# Side-chain choices in a minibinder against an isochorismatase-like protein

The target is a bacterial isochorismatase-like domain-containing protein.

Target sequence: MMKSCTAFLIIDVQVGSFEERKVLYNRTELLRVIQLLISKARSASAPIFYMKFNGKSGSSLRQGTPGWEIHKSIAPATGDVVLEKNHPDSFHKTSLQQELEMRNINRVVIAGIQSEICIDATCRRAYSLGYDVTLVKNGHSTYNSTVLSASQIIKHHNEIIGQWFASVKNSESIEF

Starting minibinder sequence: NAQERRERAYAEEYIARHVRFARRFGLSPEIIPEVRREALRAMRRYLAQGDARGARRAINRIFERYLREHQ

Here is the predicted structure of the unmutated complex.
């Protein structure tokens, strides 16, 4: 059976992001989309990578707390890769590139939180590193900011990332 | 083999995508054949060495250079 050269990269979908005072936009649909893509990835024997952000004191994602854990509805299985990061860029000071290279990965499908922070930074970095990047159009989300609604941010980043750095595709059209 | 064919197809689509990006950002249509030819040569060289990510980085640099030089 031929192994996939495409990985599914799930960024910072952690319990604390769903328990913050601010309401994560479209949270139920986000989880459903990620579950669908996990199922597709497993059917294709595509490796799945989870990034966990290490929040500082006062953060809902503070390392070692219940909020830091990956959301149970998308929990990793045996054989999945789970990596911690301290920066928005999932490659920066992590072993992500090494882990992808060991598995001959040349393409990445990206989903997670937050559209304008870790998702944006990771898409741009993966492009620069030579990965073929697919951003899941309906597979990332965020919160309202003081100037833009979450839905505006999501739409804007789909447009901007899709202008140069990635193919932006609906989850139903993604193949591993 | 099947993996090599898939990688070539992906890289050709990647070049086509970059042609569209370059057109969007103002690269003259008469330059497109030249940049495409150079990108295809780089792609073939890197894929012959089994280096798909290197091929994409080279394609990135080629299109970035042409946009810088041929606005």
């Amino acid at each position: 059976m031929m192994k996939s050269c495409t990985a599914f990269l799930i960024i910072d979908v952690q319990v604390g992001s769903f328990e913050e005072r601010k309401v994560l936009y479209n949270r139920t649909e986000l989880l459903r989309v990620i579950q669908l893509l996990i199922s597709k990835a497993r059917s294709a024997s595509a490796p799945i990578f989870y990034m966990k952000f290490n929040g500082k004191s006062g953060s809902s994602l503070r390392q070692g707390t219940p909020g830091w854990e990956i959301h149970k509805s998308i929990a990793p299985a045996t054989g999945d890769v789970v990596l911690e990061k301290n920066h928005p860029d999932s490659f920066h000071k992590t072993s992500l590139q090494q882990e992808l290279e060991m598995r001959n990965i040349n393409r990445v499908v990206i989903a997670g939180i937050q559209s304008e922070i870790c998702i944006d930074a990771t898409c741009r970095r993966a492009y620069s590193l030579g990965y073929d990047v697919t951003l899941v159009k309906n597979g990332h989300s965020t919160y309202n900011s003081t100037v833009l609604s979450a839905s505006q941010i999501i739409k804007h980043h789909n447009e901007i990332i899709g202008q140069w750095f990635a193919s932006v595709k609906n989850s139903e059209s993604i193949e591993f | 083999n099947a993996q090599e064919r898939r990688e070539r197809a992906y890289a050709e689509e990647y070049i086509a995508r970059h042609v569209r990006f370059a057109r969007r950002f103002g690269l003259s249509p008469e330059i497109i054949p030249e940049v495409r030819r150079e990108a295809l040569r780089a792609m073939r060289r890197y894929l012959a060495q089994g280096d798909a990510r290197g091929a994409r980085r080279a394609i990135n640099r080629i299109f970035e250079r042409y946009l810088r030089e041929h606005q």

The target site combines aromatic side chains (Tyr127, Trp164), charged ones (Glu101, Arg107, Asp132) and accessible backbone around Gly130. The 71-residue binder meets it with helices 1 and 3. Residues numbered above 100 always belong to the target, and substitutions are always in the binder. All structures and binding effects here come from computation, not measurement.

## Design 1: A48G and R56Y

Binder Ala48, in helix 2, has no steady target contact, while Arg56, in helix 3, lies against Gly130 and Asp132. Predicted binding is greatly improved, and both substitutions are kept.

Tyr56 retains those neighbours and adds Asn106, while Gly48 stays out of the interface. A flat ring may cover the backbone at Gly130 better than a flexible arginine, although neither substitution is tested alone.

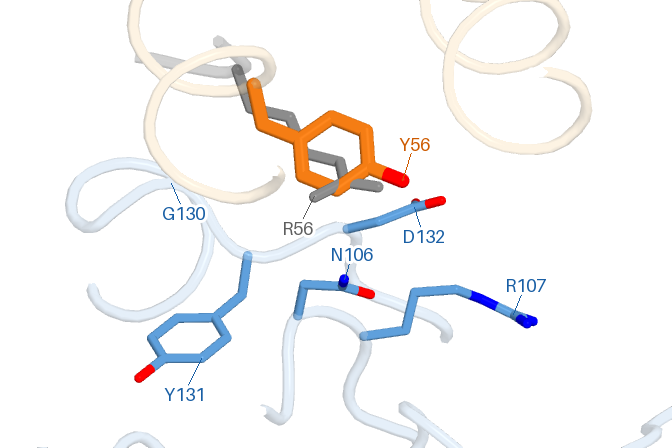
R56Y, with the old side chain in gray, the new one in orange and target residues, including Asn106, Gly130 and Asp132, in blue. Dashes in these pictures mark polar contacts in a single prediction; the text counts only contacts that most of the models share.

## Design 2: Y10R and R17K

In binder helix 1, Tyr10 rests on Arg107, and Arg17 forms a salt bridge with Asp132 and a hydrogen bond to Ser167. The modelled interaction gets weaker, so the pair is dropped.

Arg10 puts a positive charge beside Arg107, and Lys17 keeps the salt bridge but loses Ser167. Repulsion, the missing bond or both could be responsible.

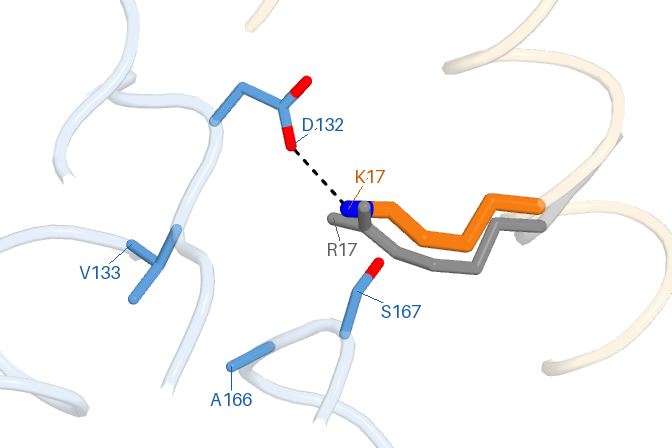
R17K near target Asp132 and Ser167.

## Design 3: Y56R and E64M

Binder Tyr56 covers Asn106, Gly130 and Asp132, whereas Glu64 only grazes Tyr127. These substitutions are predicted to impair binding severely and are discarded.

Arg56 hydrogen-bonds to the backbone of Asn106 and Gly130, and Met64 reaches Trp164, so added contacts need not help. Since Gly48 remains, the result points to the value of Tyr56, though Met64 may carry its own cost.

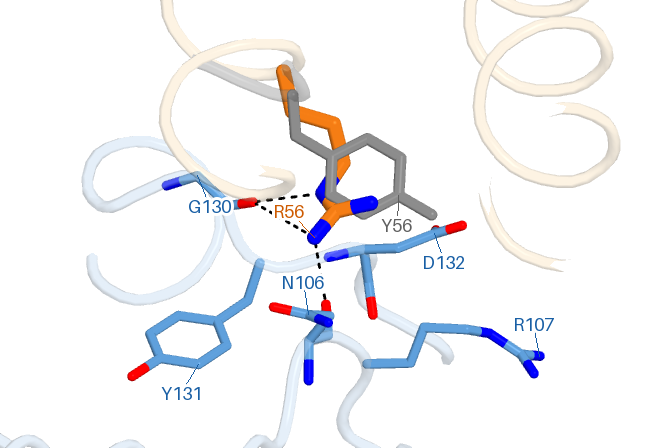
Y56R beside target Asn106, Gly130 and Asp132.

## Design 4: Y10E and Y14W

Binder Tyr10 and Tyr14 contact Arg107 and Asp132, respectively. Predicted binding is sharply reduced, and both tyrosines stay.

No reliable binding arrangement emerges, so contacts cannot explain the loss. Tryptophan might be too bulky here, or glutamate might repel Asp132.

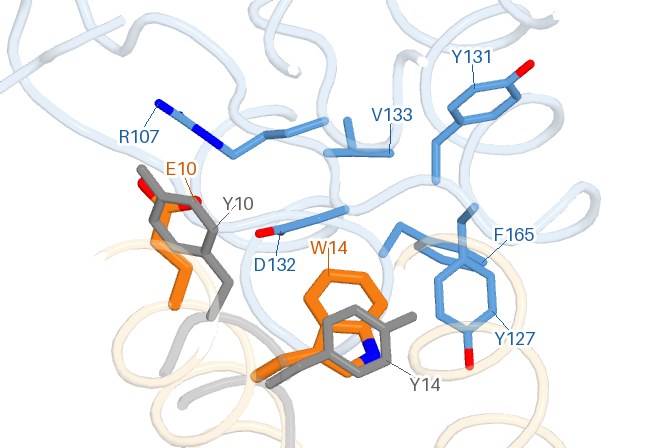
Y10E and Y14W with target Arg107, Tyr127 and Asp132.

## Design 5: A22F and F25L

In binder helix 1, Ala22 scarcely reaches Trp164, while Phe25 sits against it. The modelled interaction gets stronger, making this the best design so far.

Phe22 now meets Trp164, and Leu25 has no lasting contact. Binder Arg17 also trades its salt bridge for contact with Ala166 and a hydrogen bond to the Trp164 backbone. A ring one helical turn earlier may fit the tryptophan better.

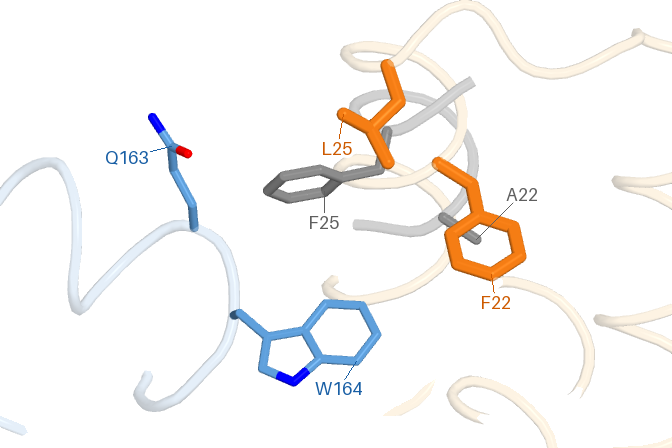
A22F and F25L next to target Gln163 and Trp164.

## Design 6: E7D and R17M

Binder Glu7 hydrogen-bonds to Asn106. Arg17 bonds to Ser167 and the Trp164 backbone and touches Ala166. Predicted binding is much reduced, and neither change is retained.

The binder cannot be placed with confidence. Methionine lacks arginine's hydrogen-bond donors, and the shorter aspartate may fall short of Asn106.

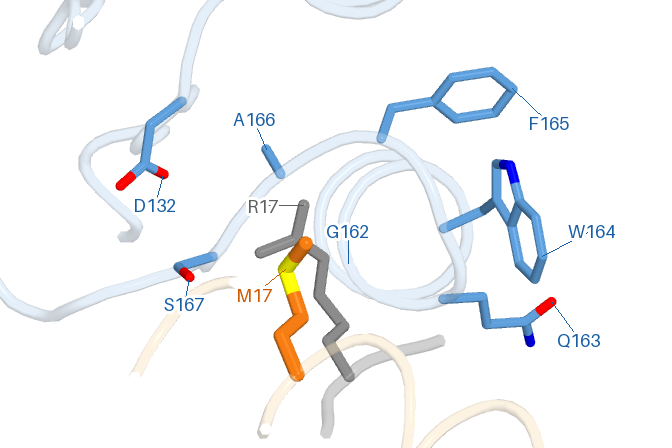
R17M near target Trp164, Ala166 and Ser167.

## Design 7: F21Y and N60I

Binder Phe21 lies against Gln163 and Trp164, and Asn60 hydrogen-bonds to both the backbone and side chain of Tyr127. The pair is predicted to impair binding and is set aside.

Tyr21 adds a bond to the Trp164 backbone, but Ile60 touches Tyr127 without either hydrogen bond. That loss plausibly outweighs the gain.

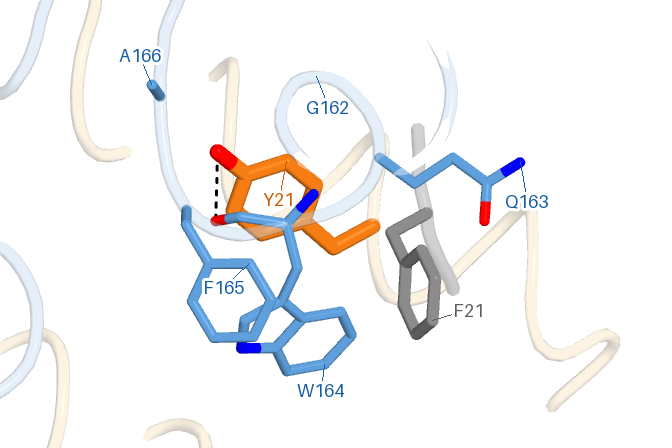
F21Y beside target Gln163 and Trp164.

## Design 8: R17M and R24K

Binder Arg17 engages Trp164, Ala166 and Ser167, while Arg24 leans on Gln163. The modelled interaction gets far weaker, so both arginines remain.

The binding geometry is uncertain. R17M has now fared poorly with two different partners, which implicates the loss of Arg17 without isolating it.

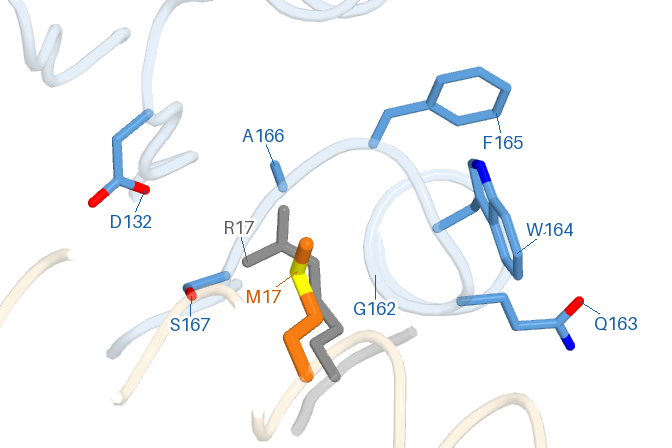
R17M with target Asp132 and the stretch from Gly162 to Ser167.

## Design 9: Q3G and R17G

Binder Gln3 touches target Met2, and binder Arg17 bonds to Trp164 and Ser167. Predicted binding is greatly reduced, and the glycines are rejected.

There is no dependable model of the complex. Glycine removes the side-chain contacts and, being flexible, may also loosen helix 1.

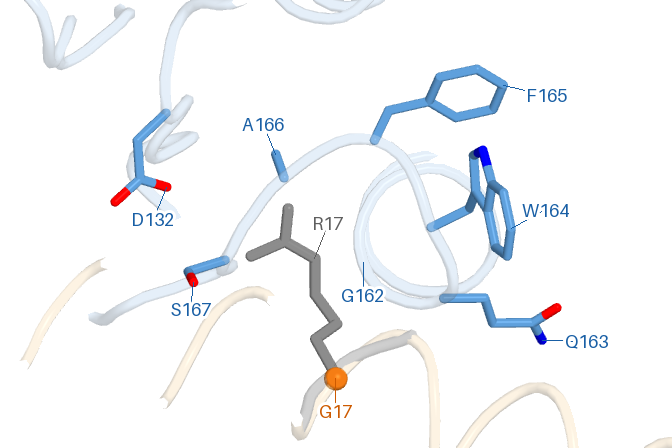
R17G, overlaid on the earlier design's pose, near target Trp164 and Ser167.

## Design 10: R17V and R57W

Binder Arg17 holds Trp164 and Ser167, whereas Arg57 only brushes Leu129 and Gly130. Together the substitutions are predicted to impair binding heavily, and neither is kept.

Again the placement is unresolved. Short, branched valine cannot replace arginine's hydrogen bonds, a likely cost, though the large Trp57 could also interfere.

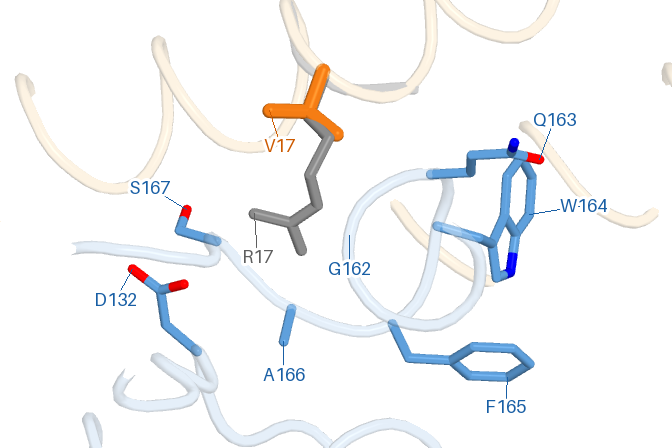
R17V, superposed on the earlier design's pose, with target Trp164, Ala166 and Ser167.

## Design 11: Y10S and Y14R

Binder Tyr10 touches and hydrogen-bonds to Arg107, and Tyr14 rests against Tyr127 and Asp132. Predicted binding is essentially unchanged, so design 5 remains the best design so far.

Ser10 hydrogen-bonds to Asp132, while Arg14 keeps the Tyr127 contact and bonds to the Tyr131 backbone. The new interactions seem to balance those surrendered.

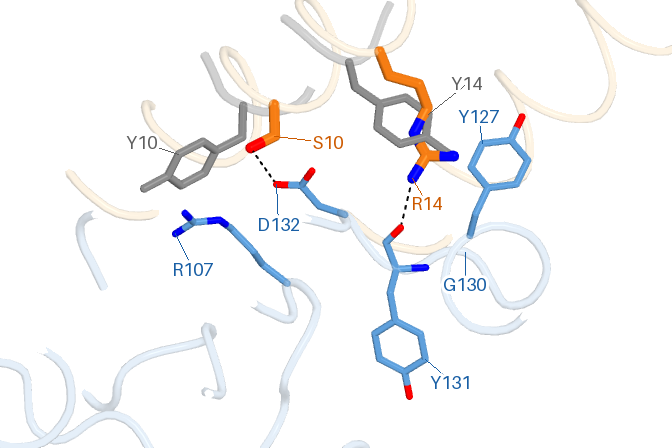
Y10S and Y14R among target Arg107, Tyr127, Tyr131 and Asp132.

## Design 12: N60S and E64D

Binder Asn60 makes two hydrogen bonds to Tyr127, which Glu64 hardly reaches. The modelled interaction gets much weaker, and the pair is dropped.

Ser60 only skims Tyr127, and Asp64 only skims Trp164. As in design 7, losing the asparagine's bonds is the likely cause: serine is polar but apparently too short.

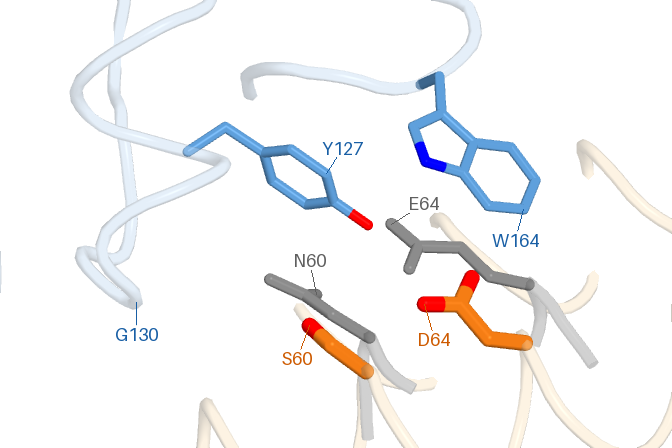
N60S and E64D near target Tyr127 and Trp164.

## Design 13: E7A and Y10A

Binder Glu7 and Tyr10 hydrogen-bond to Asn106 and Arg107, respectively. Predicted binding is strongly reduced, so this design goes no further.

Neither alanine makes steady contact with the target. Removing both side chains probably leaves the start of helix 1 poorly anchored.

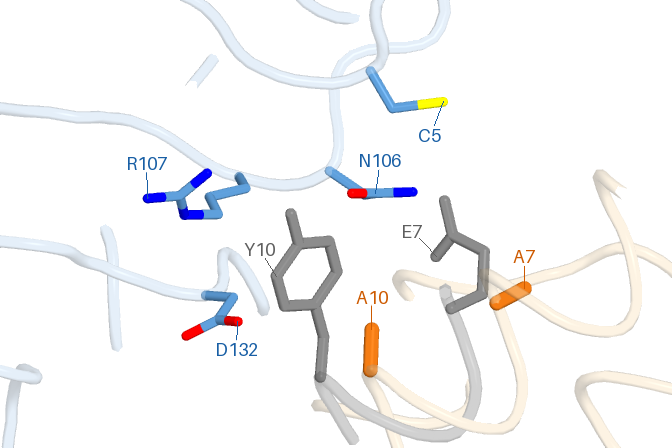
E7A and Y10A with target Asn106 and Arg107.

## Design 14: Q3I and Y56S

Binder Gln3 contacts target Met2, and binder Tyr56 covers Gly130 and Asp132. The changes are predicted to impair binding greatly and are discarded.

No trustworthy arrangement is found. Serine cannot span the surface that a ring covers, which fits designs 1 and 3, but Ile3 may contribute too.

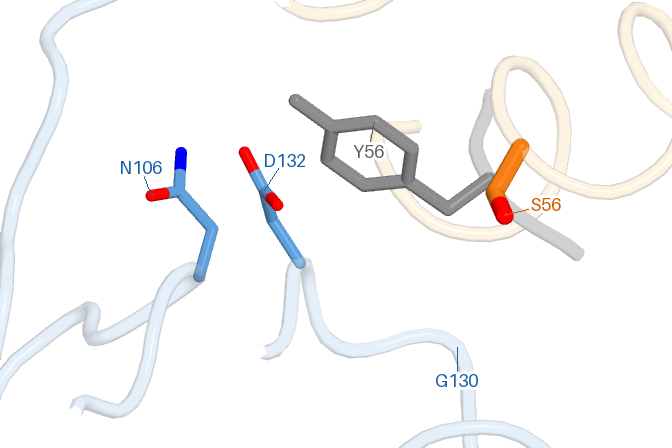
Y56S beside target Asn106, Gly130 and Asp132.

## Design 15: A52S and R57F

In binder helix 3, Ala52 sits against Asn106, and Arg57 lightly touches Leu129 and Gly130. The modelled interaction gets far weaker, and neither substitution survives.

The complex is too uncertain for contacts to give a reason. As in design 10, an aromatic residue at position 57 may fit poorly, but both tests include a second change.

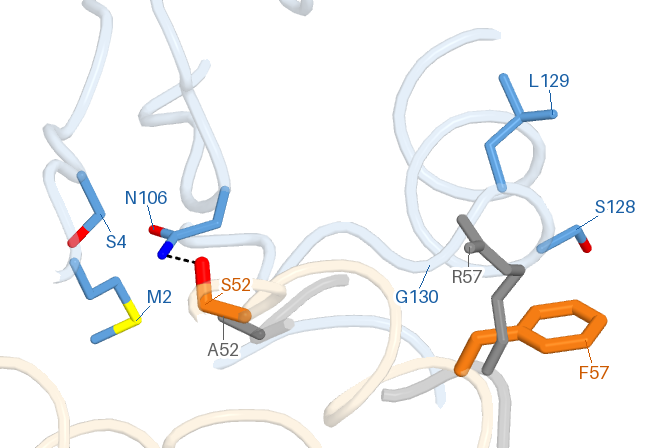
A52S and R57F near target Asn106, Leu129 and Gly130.

## Design 16: Y10A and Y14R

Binder Tyr10 engages Arg107, while Tyr14 contacts Tyr127 and Asp132. Predicted binding is improved, and both substitutions are kept.

Ala10 settles against Asp132, and Arg14 lies on Tyr127 while bonding to the Tyr131 backbone. Only position 10 differs from design 11, so alanine outperforms serine here, perhaps because it favors a helix. Unlike design 13, this design has Glu7 and Arg14, which may make Tyr10 dispensable.

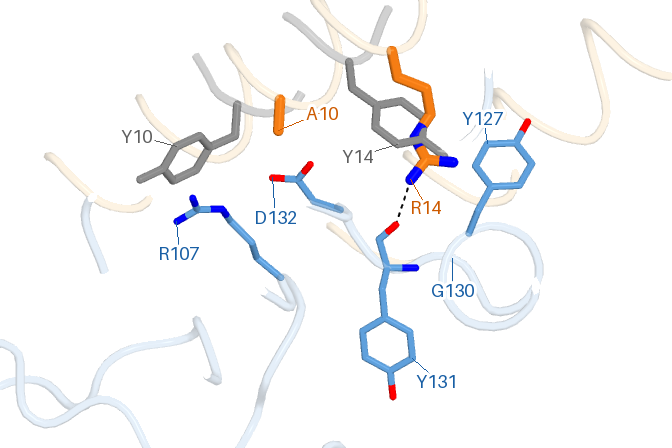
Y10A and Y14R among target Arg107, Tyr127, Tyr131 and Asp132.

## What the target asks of a binder

Design 16 is the best overall, with predicted binding greatly improved over the start. It carries Y10A, Y14R, A22F, F25L, A48G and R56Y.

Final sequence: NAQERRERAAAEERIARHVRFFRRLGLSPEIIPEVRREALRAMRRYLGQGDARGAYRAINRIFERYLREHQ

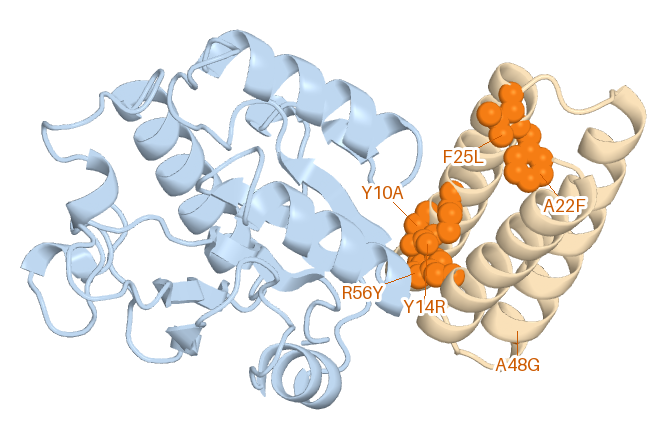
The final complex, with the target in pale blue, the binder in pale orange and side chains that differ from the start as orange spheres.

The predictions favor polar binder side chains that reach the target's backbone: Arg17 at Trp164, Asn60 at Tyr127 and Arg14, paired with a small Ala10, at Tyr131. They also favor tyrosine at position 56 over Gly130, and a hydrophobic cluster of binder Phe21, Phe22, Phe63 and Leu67 around Trp164. Binder Glu7 bonds to Asn106, while His18 and Arg53, never varied, engage Tyr127 and Glu101, respectively.

Although paired substitutions leave individual effects uncertain, the predictions argue against replacing Arg17, Asn60 or Tyr56, shortening Glu7, putting a charged residue at position 10 or placing an aromatic ring at position 57.